Student: The target is an HTH araC/xylS-type domain-containing protein from Gammaproteobacteria.

Target sequence: MGRLPISLASEILNMHVRTIQRRLEQEGVVYKTLIEEMVLEQVLELLKQPDLSITQVGAKMGYSDSSHFTRAFKRQMNMTPRQYRKENLES

Starting nanobody: EVQLVESGGGVVQPGGSLRLSCAASGFTFSNARLYWYRQAAGIERELIARIFITGLRIYVDSVKGRFTISRDNSENTMYLQMNSLRAEDTGLYYCAARDVKDEDPDDALYWGQGTLVTVSS

All structures and effects on binding here come from a prediction model's assessment of the interface, not from measurement.

Numbering each chain sequentially, what does Ile53→Tyr in the binder's CDR2 do?

Tutor: It is predicted to be harmful. Ile53 rests against the target's Thr33, Leu34 and Glu37, and its backbone hydrogen-bonds to Glu37. With tyrosine, the model cannot place the binder reliably, perhaps because the ring is too large to fit against this helix.

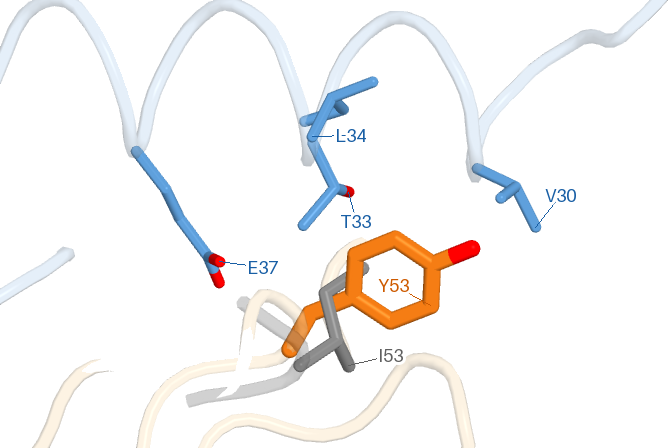
Ile53→Tyr, with the old side chain gray, the new one orange, and target Val30, Thr33, Leu34 and Glu37 blue. Throughout, dashed lines are the polar contacts of just the one model drawn; the text follows the consensus of the predictions, so the two can differ.

Student: What about Arg33→Asn in CDR1?

Tutor: The modelled interface deteriorates, so the starting design remains the parent sequence. Arg33 forms a salt bridge with target Glu37 and a hydrogen bond with target Gln76. Asparagine may be too short to reach them, though the mutant gives no dependable structure to check.

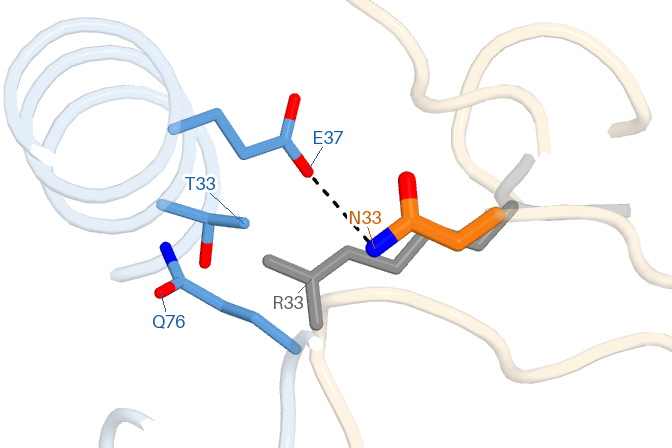
Arg33→Asn beside target Thr33, Glu37 and Gln76.

Student: And Leu56→Arg in CDR2?

Tutor: This is predicted to be beneficial, and it enters the parent sequence. Leucine lies against target Glu41 and Leu44. Arginine gives up Leu44 but forms a salt bridge with Glu41, plausibly a better match for an acidic neighbor. Among other shifts, binder Tyr35 gains contacts with target Asn78 and the backbone of Gln76.

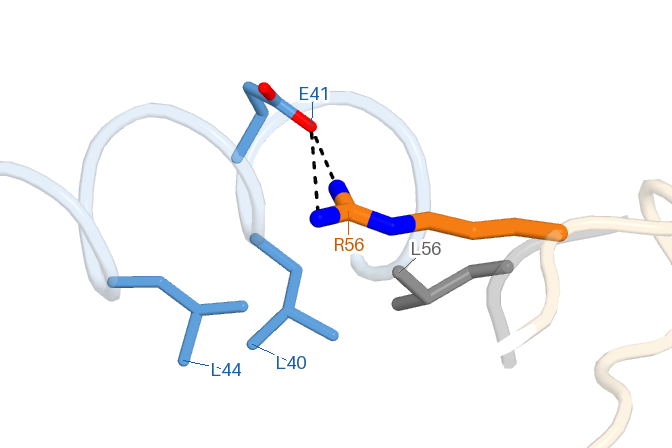
Leu56→Arg with target Leu40, Glu41 and Leu44.

Student: How does Arg50→Trp/Thr54→Ser, both in CDR2, compare?

Tutor: It is superior by the score and becomes the parent sequence. Tryptophan keeps arginine's contacts with target Met77, including a hydrogen bond to its backbone, and its broad ring also reaches Met79 and Tyr84. Serine preserves threonine's hydrogen bonds to target Glu37 with less packing. Either mutation could account for the gain.

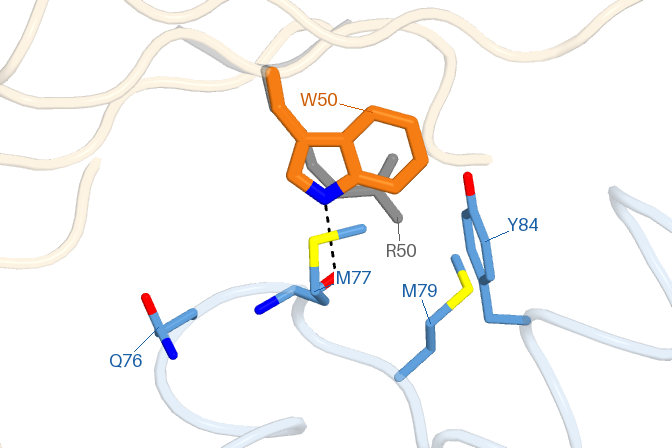
Arg50→Trp among target Gln76, Met77, Met79 and Tyr84.

Student: What happens with Trp50→Arg/Ala108→Gly?

Tutor: The modelled interface deteriorates sharply. Arginine hydrogen-bonds to the backbone of target Gln76 but loses the ring's packing against Met77, Met79 and Tyr84. Position 108 in CDR3 has no persistent target contact either way, although glycine might loosen the loop. The two effects cannot be separated.

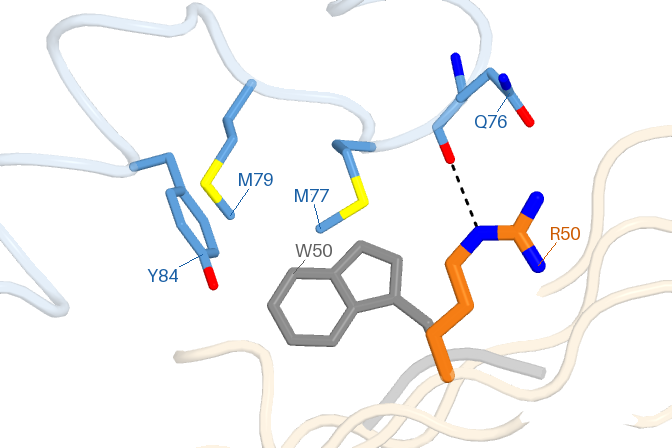
Trp50→Arg near target Gln76, Met77, Met79 and Tyr84.

Student: What does Arg33→Gln do?

Tutor: It is predicted to be neutral and is not kept. In this parent sequence, Arg33 pairs with target Glu36 and touches Gln76, but sits near the positive charge of target Arg75. Glutamine hydrogen-bonds to target Glu37 instead. The new bond and relief from repulsion may offset the lost salt bridge.

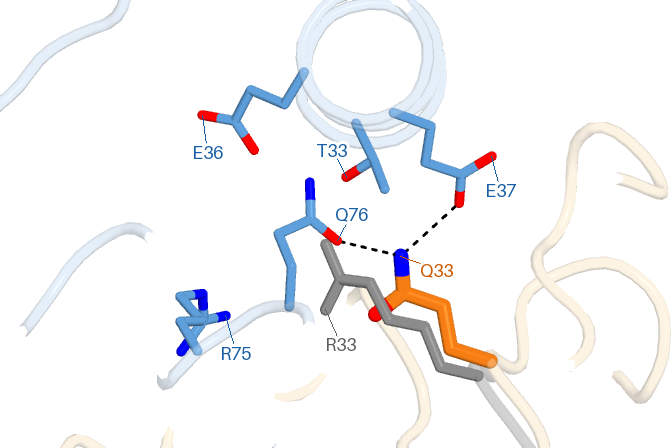
Arg33→Gln with target Glu36, Glu37, Arg75 and Gln76.

Student: And Ser54→Tyr/Ile58→Tyr/Val100→Tyr/Asp106→Gln, across CDR2 and CDR3?

Tutor: That mutant is far less likely to bind, by the model, which finds no convincing placement for it. In the parent sequence, Ser54 hydrogen-bonds to target Glu37, Ile58 meets target Leu44 and Met77, Val100 touches target Thr33, and Asp106 pairs with target Arg71 and Lys74. Three bulky rings may crowd the interface while glutamine removes a useful charge, but no single mutation can be blamed.

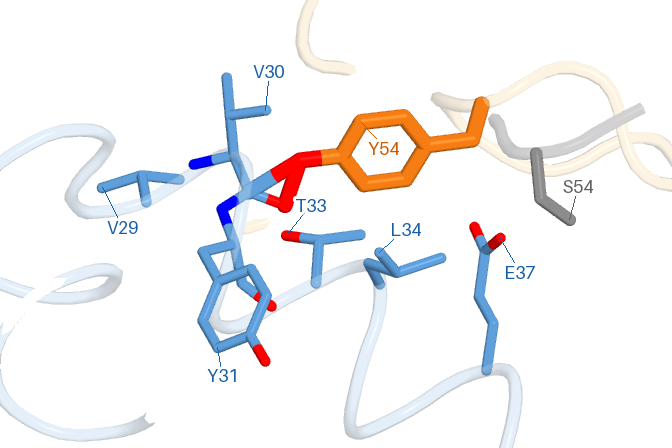
Ser54→Tyr with target residues including Thr33, Leu34 and Glu37.

Student: How does Trp50→Arg/Asp104→Ser fare?

Tutor: It is far inferior by the score. Arg50 holds on to target Met77 but not Met79 or Tyr84, and Ser104 in CDR3 loses aspartate's salt bridge to target Arg71. The binder's neighboring Pro105 also comes away from target Arg71 and Lys74, so both loops may contribute.

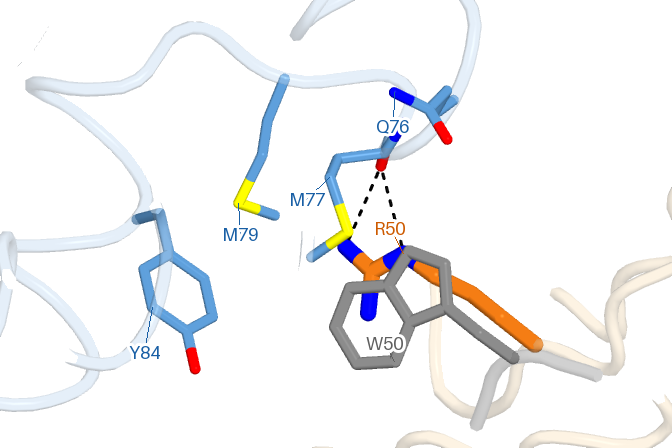
Trp50→Arg alongside target Gln76, Met77, Met79 and Tyr84.

Student: What about Phe52→Gly/Ile58→Thr in CDR2?

Tutor: The pair is predicted to be harmless, with no gain, so the parent sequence stays. Phe52 covers target Glu37, Leu40 and Gln76, whereas glycine only grazes Glu37. Thr58 merely brushes target Leu44. Binder Arg56 settles against target Glu37 and Met38, which may compensate for the lost packing.

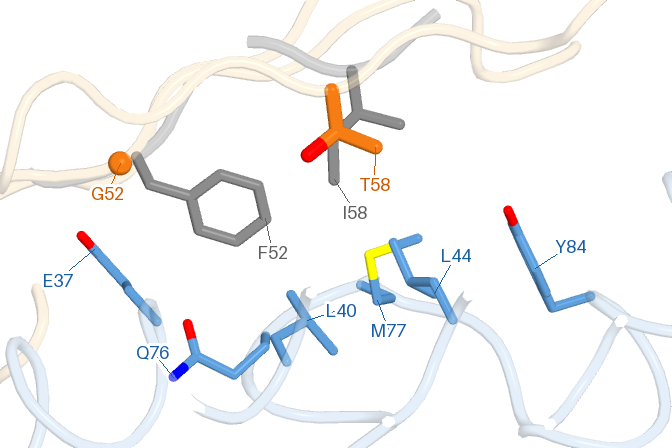
Phe52→Gly/Ile58→Thr with target Glu37, Leu40, Leu44, Gln76 and Met77.

Student: And Tyr35→Arg in CDR1?

Tutor: It is predicted to be strongly deleterious. Tyr35 hydrogen-bonds to the backbone of target Gln76 and leans on Asn78. The mutant has no trustworthy docked structure. Arginine may be a poor substitute for the ring, and its charge may be unwelcome near target Arg75.

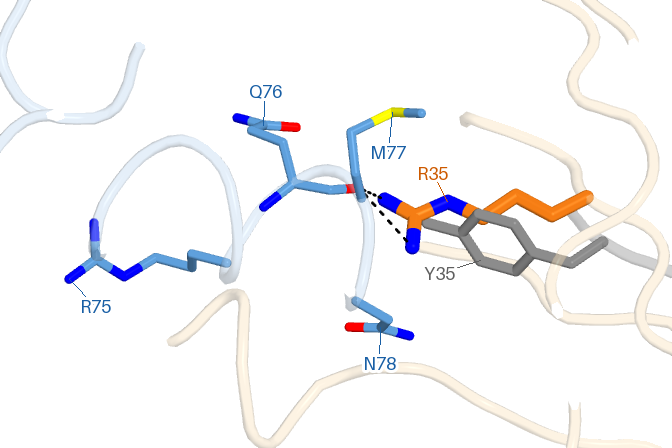
Tyr35→Arg beside target Arg75, Gln76, Met77 and Asn78.

Student: What comes of Trp50→Arg/Lys101→Ala?

Tutor: By the model, this mutant is less likely to bind. Position 50 again keeps target Met77 while losing Met79 and Tyr84. In CDR3, Lys101 lies against target Val29, which alanine scarcely reaches. Reduced packing at either site could explain the decline.

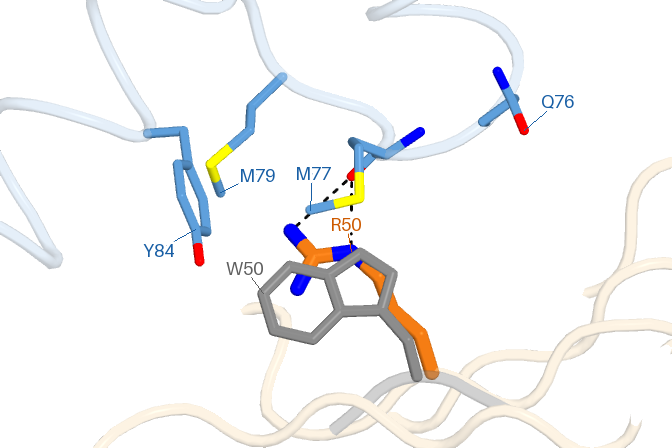
Trp50→Arg and target Gln76, Met77, Met79 and Tyr84.

Student: What about Arg33→Gln/Trp50→Arg/Phe52→Gly/Lys101→Ala?

Tutor: The modelled interface improves, and all four mutations pass into the parent sequence. Gln33 hydrogen-bonds to both target Glu37 and Gln76, without arginine's charge near target Arg75. Arg50 trades tryptophan's packing for its own hydrogen bond to Gln76, and binder Tyr35 gains one to the backbone of Arg75. Gly52 and Ala101 make only glancing contact.

Each mutation has already appeared in a neutral or inferior mutant, so their effects seem to depend on one another. Removing the Phe52 ring may give Gln33 and Arg50 room around target Gln76, but that is an inference.

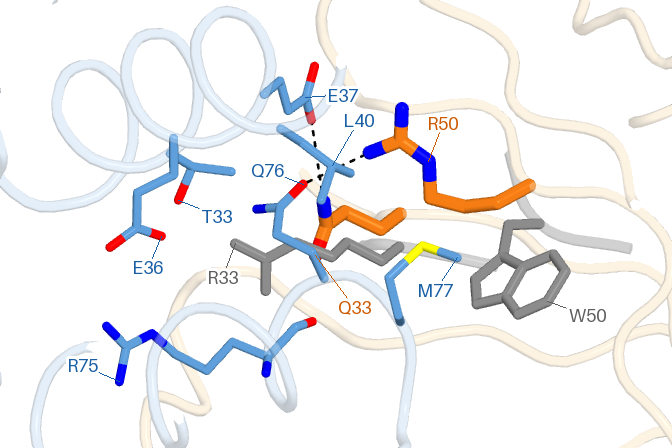
Arg33→Gln/Trp50→Arg with target Glu36, Glu37, Arg75, Gln76 and Met77.

Student: How does Gly55→Tyr/Arg98→Ser compare with that?

Tutor: It is inferior by the score. Position 55 in CDR2 hardly meets target Glu37 with either residue. Arg98 in CDR3 lies along target Arg75 and hydrogen-bonds to its backbone and to Asn78, and serine loses all of this. That seems the likelier cause, though it is not isolated.

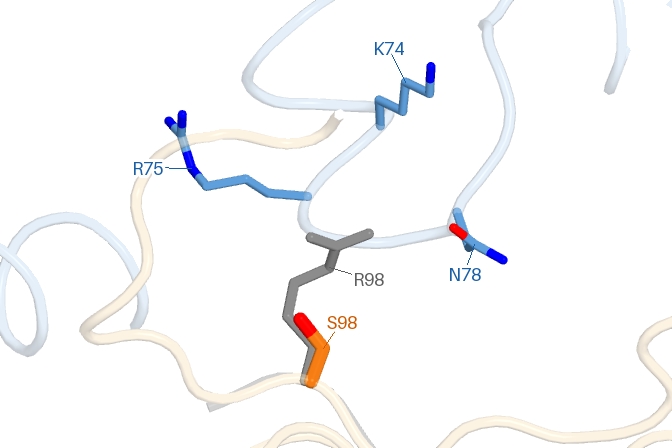
Arg98→Ser near target Lys74, Arg75 and Asn78.

Student: And Ser54→Lys?

Tutor: The prediction is that it is very harmful. Lysine keeps the backbone hydrogen bond to target Glu37 and touches Leu34, but serine's side-chain bond to Glu37 disappears, as does the one from binder Gln33. A small, well-placed hydroxyl apparently suits this glutamate better than a long side chain of opposite charge.

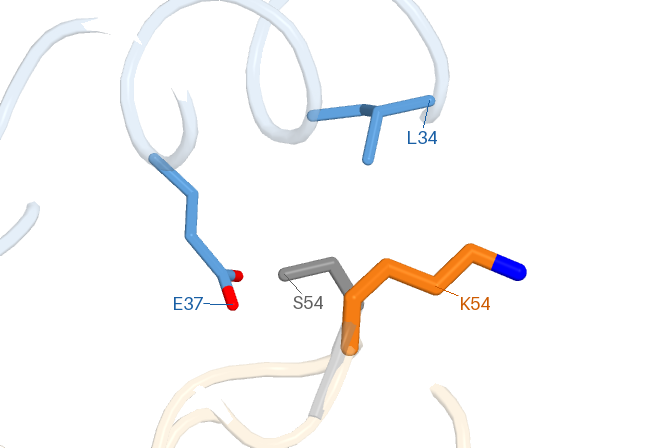
Ser54→Lys beside target Leu34 and Glu37.

Student: What does Pro105→Leu in CDR3 do?

Tutor: It is predicted to be deleterious. Proline nestles against target Arg71, Lys74 and Arg75, while leucine makes no lasting contact. Binder Glu103 also loses target Val29 and Lys32, suggesting that proline's rigidity shapes the loop for its neighbors.

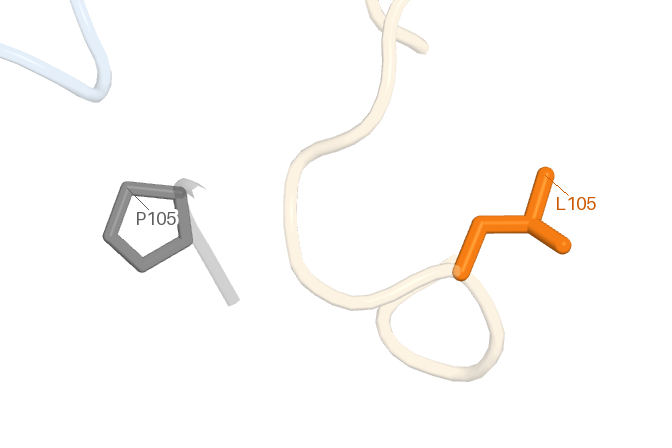
Pro105→Leu, with the old binder overlaid on the new pose and no target residue near enough to draw.

Student: And Gln33→Arg/Gly52→Phe/Ser54→Thr/Arg56→Leu?

Tutor: The modelled interface deteriorates greatly. These starting residues recover familiar contacts: Arg33 pairs with target Glu37, Phe52 and Thr54 press against it, and Leu56 meets target Leu40, Glu41 and Leu44. However, the binder shifts, the salt bridge to Glu41 goes, and binder Tyr35 loses target Arg75, Gln76 and Asn78. The added packing apparently cannot make up for those losses.

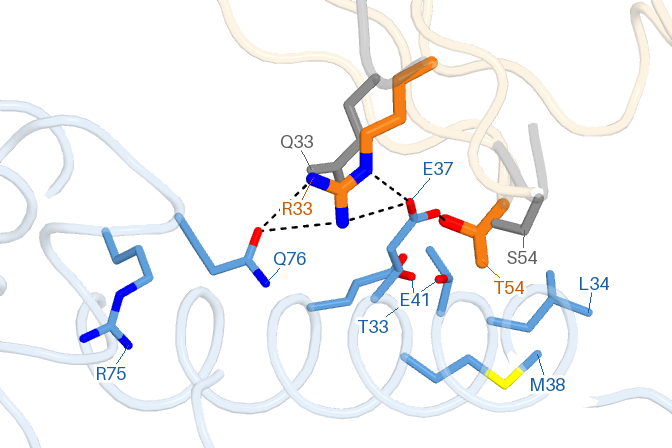
Ser54→Thr/Gln33→Arg with target residues including Leu34, Glu37, Arg75 and Gln76.

Student: Which design is best overall?

Tutor: The one carrying Arg33→Gln/Phe52→Gly/Thr54→Ser/Leu56→Arg/Lys101→Ala, with position 50 back at its original arginine. It is far superior to the start by the score, and its predicted interface is moderately confident.

Final sequence: EVQLVESGGGVVQPGGSLRLSCAASGFTFSNAQLYWYRQAAGIERELIARIGISGRRIYVDSVKGRFTISRDNSENTMYLQMNSLRAEDTGLYYCAARDVADEDPDDALYWGQGTLVTVSS

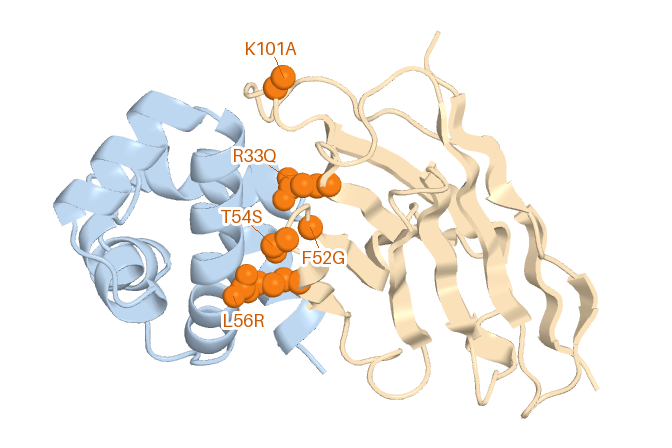
The final complex, with the target pale blue, the binder pale orange, and side chains that differ from the start as orange spheres.

Student: What does this target want from a binder?

Tutor: The predictions favor precise polar contacts to the target's acidic helix. Binder Gln33 and a small hydroxyl at 54 serve target Glu37, while Arg56 pairs with target Glu41. Binder Ile53 and Ile58 supply aliphatic packing alongside.

Around target Arg75 to Asn78, they favor hydrogen bonds from binder Tyr35 and probably Arg98. In CDR3, they favor a rigid Pro105 among acidic residues at 103, 104 and 106, which face target Lys32, Arg71 and Lys74 respectively. Binder position 50 depends on context: mutants that exchange tryptophan for arginine fare worse, except the one that also carries Gln33 and Gly52. An aromatic ring at 52 appears dispensable.

The predictions argue against asparagine at 33, arginine at 35, tyrosine at 53, lysine at 54 and leucine at 105, and against assuming that more bulk or an opposite charge will replace a well-placed hydrogen bond.